User: How can a small helical protein cover exposed hydrophobic side chains while also satisfying the backbone groups and charges among them? That is the problem at this site on a HotDog ACOT-type domain-containing protein from Lactobacillaceae.

The target is: MAFYQEKTGEFYVEANQLNHLNILHGGELFKHCDAAIGLLASRYAGSRVLTVAVKAFNFRKIALVGELICFNVTLLSTSKKTMTFYAEITARTFEGDSRVIGEAVFVFVAVNHDLETIKIKPFKPTDDGQIDYIHKIQNHFHLN

The starting minibinder is: DEDELRVVQAAEAALYMGEKALRLAEAFNLDDDDDGDDDFAGDGDLSSYYDRISELIEKLNEALEAGDFDKASEYASQLAQLAQELQFYLIN

Structure prediction before any mutation:
């Protein structure tokens, strides 16, 4: 099981998810992205999680009805009680062509059922390829 | 154009964040109860966040309806930031 990176939270764009410009509604994309990252965050923490910051959410390209939205979620770093994640957001056509449509950096905390923050285990990446990937993202978004 | 599409999507995300933060604040208020204490430092802080987010939601919707994308972008940034601050305040 890869706690470092996971493709998760995919969905097809449906007609009721479009805005008045007939493109995927930004709130729908945000909601799905938040949920997709939350799945990995919850598994990493072993608890419920809450979003406490969105450091970046870049809308780069539109997505249209019938396209498959996918999130490639990567744990970047931890503090004593926070987890910072990157999401690469892609859209895939019916013919299977994929493109990046956006990206995001979210910060989560772990909470108990009373919504009190709890301590999380430190993240220590060990694979050089993952470390290089994480550093590139952190440098791009000025996170370190 | 493409910049306007990005502004609209970002504004839509900010509205979602603001509405989610308000729903969370309402849930905390129900669970924690108002207790009747009018201590302005504590009560004023939560009320201030709630009122400011509610006002930004209204202004952002008005800017979008008017096609004022410069104001929409400005309000969206403020709303997203304030929504995050409220969520952080509520958690701790």
């Amino acid at each position: 099981m890869a706690f470092y990176q996971e493709k998760t939270g995919e969905f097809y764009v449906e007609a009721n998810q479009l805005n008045h410009l007939n493109i995927l509604h930004g709130g729908e994309l945000f909601k799905h992205c938040d949920a997709a990252i939350g799945l990995l965050a919850s598994r990493y923490a072993g608890s419920r999680v809450l979003t406490v910051a969105v450091k970046a959410f870049n809308f780069r390209k539109i997505a249209l009805v019938g396209e498959l939205i996918c999130f490639n979620v990567t744990l970047l770093s931890t503090s004593k009680k926070t987890m910072t994640f990157y999401a690469e957001i892609t859209a895939r056509t019916f013919e299977g062509d994929s493109r990046v449509i956006g990206e995001a950096v979210f910060v989560f905390v772990a909470v108990n059922h009373d919504l009190e923050t709890i301590k999380i285990k430190p993240f220590k990446p060990t694979d050089d390829g993952q470390i290089d990937y994480i550093h590139k993202i952190q440098n791009h978004f000025h996170l370190n | 154009d493409e910049d306007e599409l990005r502004v609209v999507q970002a504004a839509e995300a900010a509205l979602y964040m603001g509405e989610k933060a308000l729903r969370l604040a309402e849930a905390f208020n129900l669970d924690d109860d108002d207790d009747g204490d009018d201590d302005f430092a504590g009560d004023g802080d939560l009320s201030s966040y709630y009122d400011r987010i509610s006002e930004l939601i209204e202004k952002l919707n008005e800017a979008l309806e008017a096609g004022d994308f410069d104001k929409a972008s400005e309000y969206a940034s403020q709303l997203a930031q304030l929504a995050q601050e409220l969520q952080f305040y509520l958690i701790n």

Expert: Burying nonpolar surface is generally favorable, but polar groups that lose their water need new partners. The binder's helix 1 runs past target L21, I23, F59 and F30, with hydrogen bonds to N19 and the backbone of L24 and G26, and a salt bridge to D34. Helix 3 meets target strand residues L50, A53 and V54. All structures and outcomes here come from a prediction model, not from laboratory measurement. Each candidate is built on, and compared with, the best design so far, called the template.

User: What does F28L do in the binder's helix 1?

Expert: Predicted binding is essentially unchanged. Leucine rests against target L115 as phenylalanine does, so this contact does not seem to need a ring. The starting design remains the template.

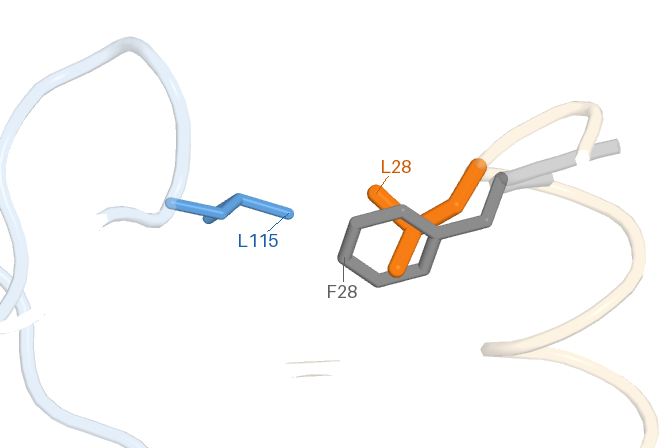
F28L is shown beside target L115, with the old side chain gray, the new one orange and target residues blue. Throughout, dashed lines are the polar contacts of just the one model drawn; a bond that most other predictions lack is treated as absent in the text.

User: And E2A, near the binder's N-terminus?

Expert: The predicted effect is neutral. Neither glutamate nor alanine at this loop position keeps a steady contact with the target, and the substitution is not kept.

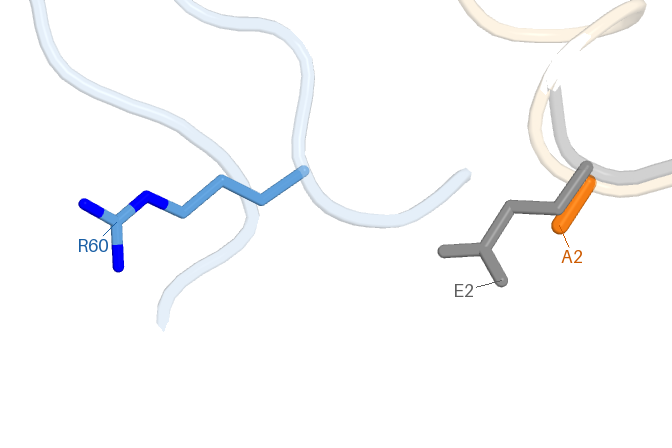
E2A is shown with target R60.

User: What about E2Q together with E12S in helix 1 and Q84L in helix 3?

Expert: Predicted binding is much weaker, and the model cannot place this candidate with confidence. In the template, binder E12 hydrogen bonds to target N19 and the G26 backbone, while binder Q84 bonds to the target V54 backbone. Serine has far less reach, and leucine's side chain cannot hydrogen bond. Either could matter, but their effects are not separated.

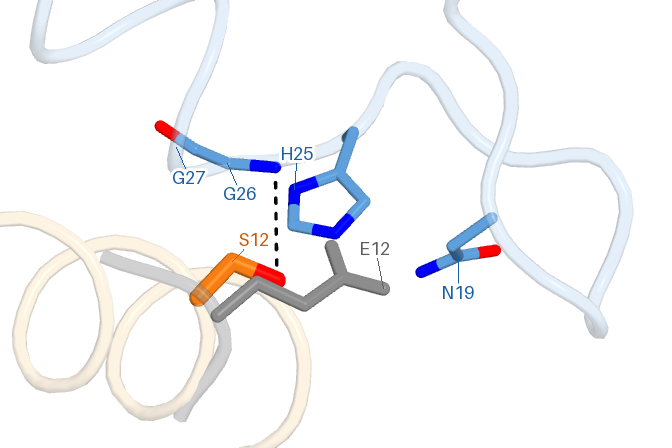
E12S is shown with target N19, H25, G26 and G27.

User: Suppose the binder gets a larger ring, with F28W?

Expert: It is about as good a predicted binder as the template, which stays. Tryptophan has no steady hold on target L115 or any other target residue, suggesting that the original contact contributes little.

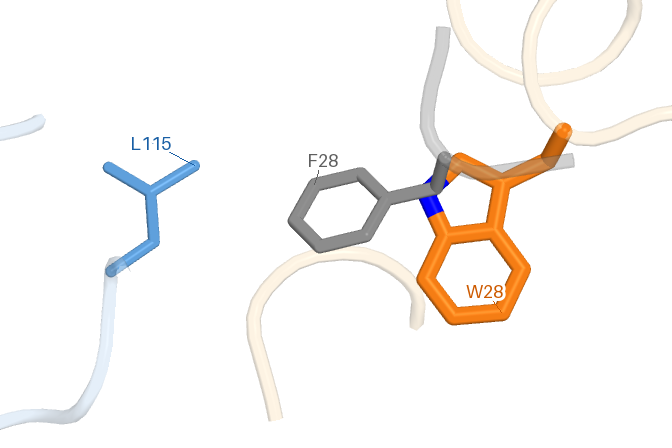
F28W is shown near target L115.

User: How does R6L fare alongside E12S and Q84L?

Expert: The predicted effect is strongly negative, with no reliable bound arrangement. Besides altering the same hydrogen bonding residues, this candidate replaces the helix 1 arginine that lies against target F59. E12S and Q84L are common to both unplaced candidates, which casts suspicion on them and leaves R6L's own effect unknown.

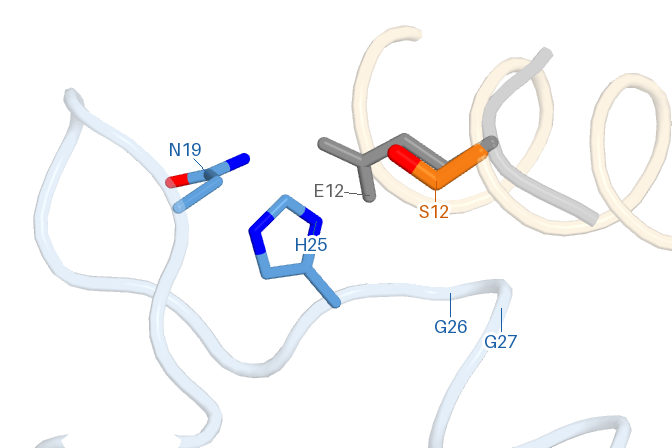
Target N19, H25, G26 and G27 are drawn around E12S.

User: What happens with M17W, Q84W and N92E?

Expert: This is a poorer predicted binder. In helix 1, W17 keeps methionine's contacts with target F30 and V54 and adds A53. Binder W84 still touches A53 but loses V54, including the backbone hydrogen bond, and the terminal position 92 stays out of steady contact. The lost bond or crowding by two bulky rings could be responsible.

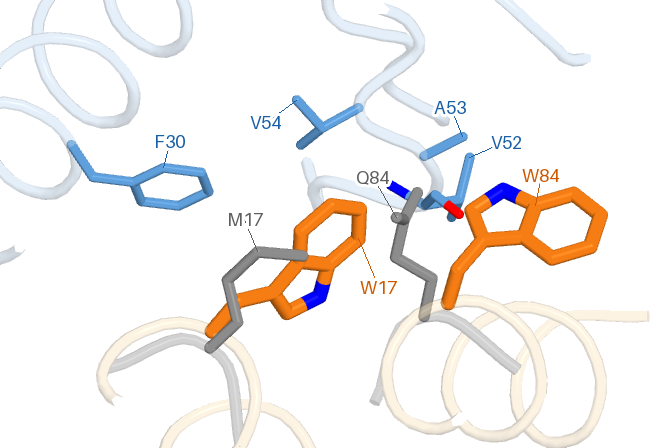
M17W and Q84W are shown with target F30, V52, A53 and V54.

User: What about E12Q alone?

Expert: Predicted binding is far weaker. The contacts do not explain it: glutamine keeps the bonds to target N19 and the G26 backbone and adds one to H25, while binder A13 and I91 pick up target F57 and T117. The charge may be what matters. Target G26 begins a helix, where exposed backbone NH groups and the helix dipole generally favor a carboxylate over a neutral amide.

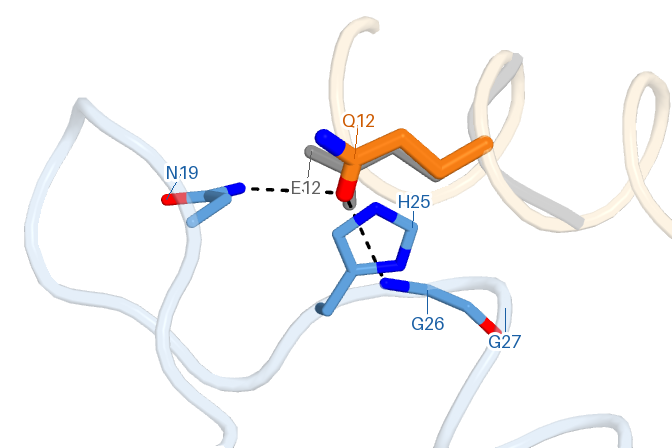
E12Q is shown among target N19, H25, G26 and G27.

User: And Q84N, which shortens the helix 3 amide by one carbon?

Expert: It makes a much better predicted binder and becomes the template. Asparagine keeps the contact with target A53 and the hydrogen bond to the V54 backbone, though it no longer packs against V54. Binder I91 also gains target T117. Plausibly, the shorter side chain makes that bond with less flexibility to lose, or lets helix 3 sit more comfortably along the strand.

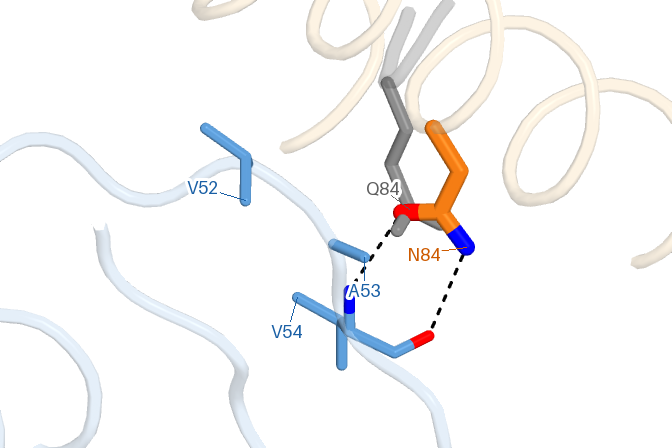
Q84N is shown beside target V52, A53 and V54.

User: On that template, what do L5R, E12A and Y16R do to helix 1?

Expert: Predicted binding becomes much weaker, and no trustworthy pose emerges. In the template, binder L5 sits against target L21, I23 and I62, and binder Y16 lies on target F30 and K31. Arginines bring positive charge to those surfaces, while alanine removes the E12 carboxylate. Any of these could contribute.

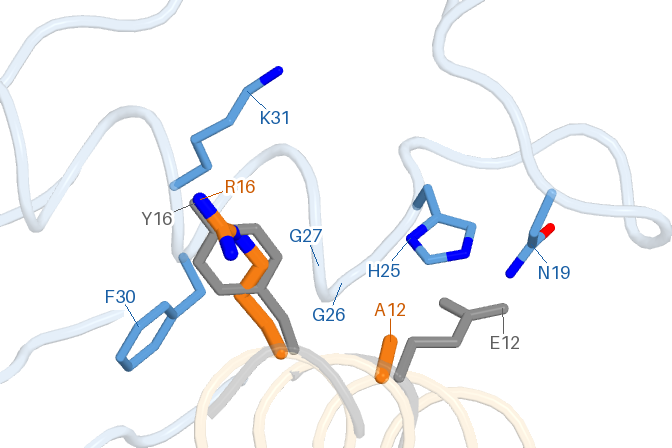
E12A and Y16R are shown with target N19, H25, G26, F30 and K31, with the candidate laid onto the earlier design's pose.

User: How about M17L, D38I and Q87L?

Expert: There is no appreciable predicted effect, so none is kept. Binder L17 covers target F30 and V54 as methionine does, and L87 in helix 3 touches target V52 as glutamine does. Binder loop position 38 has no steady contact either way. The added hydrophobicity finds no new partners.

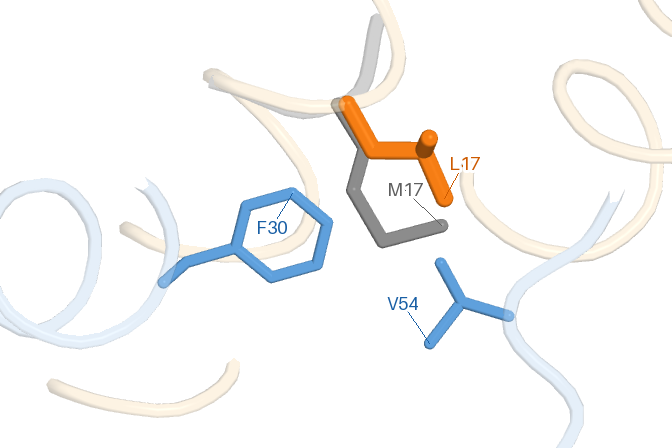
M17L is shown against target F30 and V54.

User: Does reversing a charge in a binder loop, with D31R, matter?

Expert: Predicted binding stays about level. Neither side chain engages the target steadily, which may be why the charge makes so little difference. The template keeps aspartate.

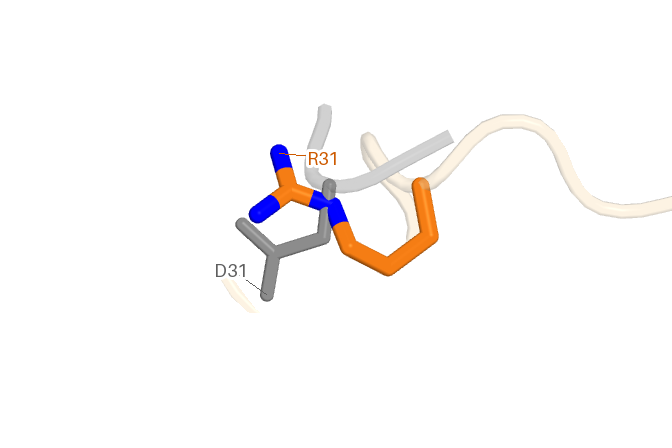
D31R is shown, with no target residue near enough to draw.

User: What comes of L5A, Q9K and A13G, all in helix 1?

Expert: The candidate is a far poorer predicted binder, and its placement is uncertain. Alanine offers less surface to the target's L21, I23 and I62 patch. Lysine replaces an amide that bonds to the target L24 backbone. Glycine removes the methyl group lying on target F30 and F59 and tends to destabilize helices. Which cost dominates is unresolved.

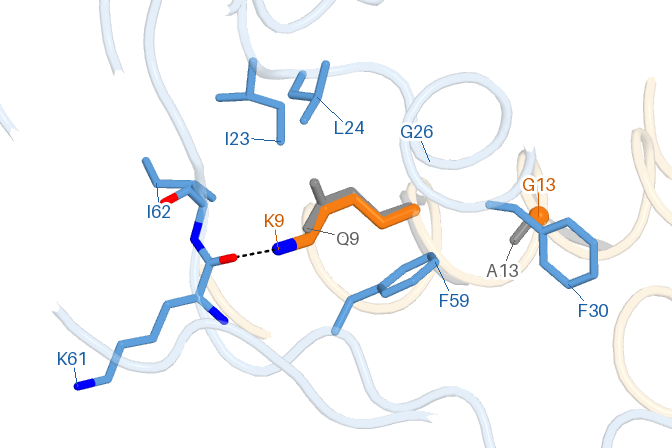
Q9K and A13G are shown with target I23, L24, G26, F30 and F59.

User: And E12K with A13V and K20I?

Expert: The predicted effect is large and negative, with no dependable docking position. Binder K12 reverses the charge near target G26, V13 puts a branched side chain against the target's F30 and F59 rings, and I20 cannot form lysine's salt bridge to target D34. E12Q makes the charge reversal a likely contributor, but the others may matter too.

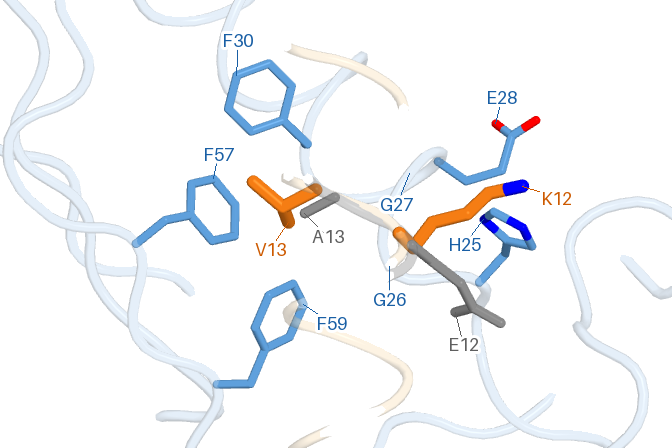
E12K and A13V are shown with target H25, G26, F30, F57 and F59, with the candidate overlaid on the earlier design's pose.

User: What does N84K do in helix 3?

Expert: Predicted binding is much weaker. Lysine still bonds to the target V54 backbone and now packs against V54, but leaves A53. Binder Q87 loses target V52, although binder R6 gains a bond to the target F59 backbone. The hydrogen bond alone is apparently not enough, and a long, charged side chain may disturb how helix 3 rests on the strand.

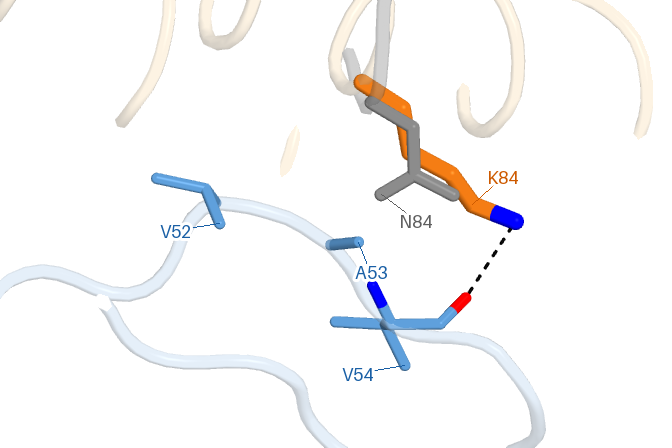
N84K is shown beside target V52, A53 and V54.

User: What about L5W and Q9N in helix 1, combined with D31R?

Expert: Predicted binding is stronger, and all three substitutions join N84 in the template. Binder W5 gives up target L21, keeps I23 and I62, and spreads onto F59, R60 and K61. Binder N9 loses target I23 but retains G26, F59 and the bond to the L24 backbone. Binder R6 gains a bond to the target F59 backbone. R31 has no steady contact and was neutral alone, so the broad ring or shorter amide is the likelier cause.

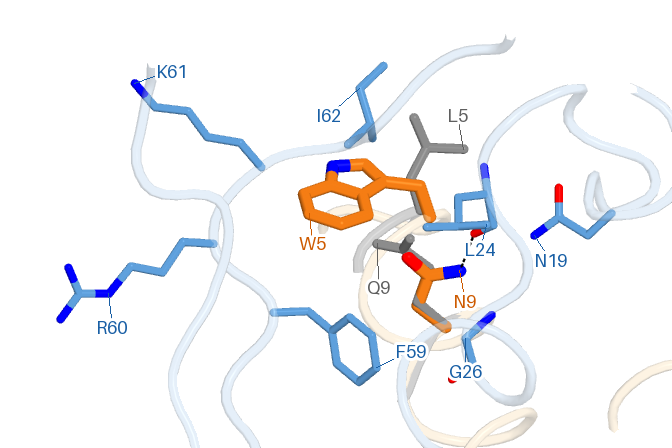
L5W and Q9N are shown with target N19, L24, G26, F59, R60, K61 and I62.

User: From there, how do E12D, A13R and N84D fare?

Expert: Together they give a much poorer predicted binder. Binder D12 keeps its charge and the target G26 backbone bond but no longer reaches N19. Binder R13 lies against target F30, F57 and F59, while D84 keeps asparagine's contacts with an added charge. Binder N9 switches its bonding from target L24 to N19 and G26, binder R6 and A10 stop packing on target F59, and binder R31 meets target D114. Arginine's bulk may displace helix 1, though no substitution is isolated.

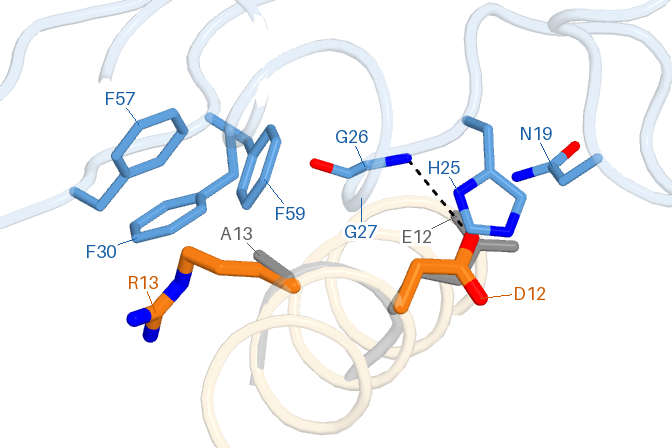
E12D and A13R are shown with target N19, H25, G26, F30, F57 and F59.

User: And W5I by itself?

Expert: The predicted effect is negative, so tryptophan stays. Isoleucine only grazes target L21, I23 and I62, and loses F59, R60 and K61. This suggests that the ring's breadth matters beyond simple hydrophobicity, though it does not reveal what Q9N contributes.

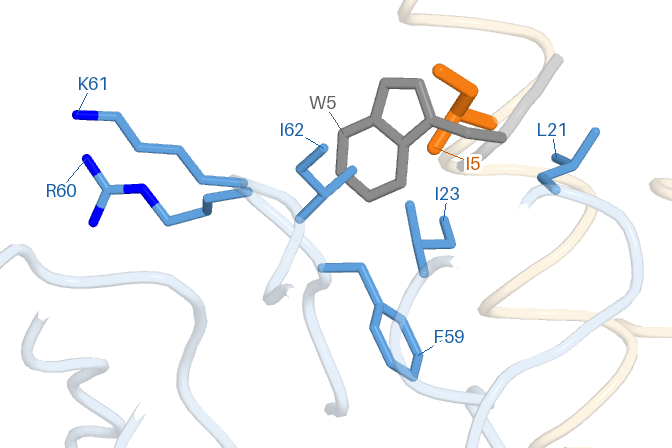
W5I is shown with target L21, I23, F59, R60, K61 and I62.

User: Which design comes out best overall?

Expert: The template carrying L5W, Q9N, D31R and Q84N. It is a far better predicted binder than the starting design, and its interface is modelled with confidence.

Its sequence is: DEDEWRVVNAAEAALYMGEKALRLAEAFNLRDDDDGDDDFAGDGDLSSYYDRISELIEKLNEALEAGDFDKASEYASQLAQLANELQFYLIN

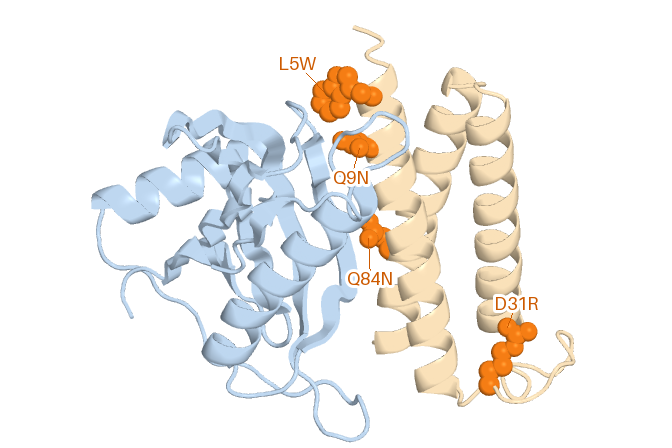
The whole final complex shows the target in pale blue and the binder in pale orange, with side chains that differ from the start as orange spheres.

User: What does this target want from a binder?

Expert: The predictions favor polar side chains matched closely in length and charge. The clearest cases are glutamate at binder position 12, facing target N19 and G26, and asparagine at 84, bonding to the target V54 backbone. They also favor a broad aromatic at binder position 5, spanning target I23 and F59 through I62.

The supporting choices are not tested singly. On the binder they are an amide at 9 for the target L24 backbone, a small alanine at 13 against F30 and F59, tyrosine at 16 and methionine or leucine at 17 over F30, and lysine at 20 for D34. Binder positions 2, 28, 31, 38 and 87 appear tolerant of the substitutions tried.

The predictions argue against neutralizing binder E12, placing lysine at 84 or shrinking W5 to isoleucine, and more tentatively against bulk at 13 or paired tryptophans at 17 and 84. Extra contacts alone are no reason to expect stronger predicted binding.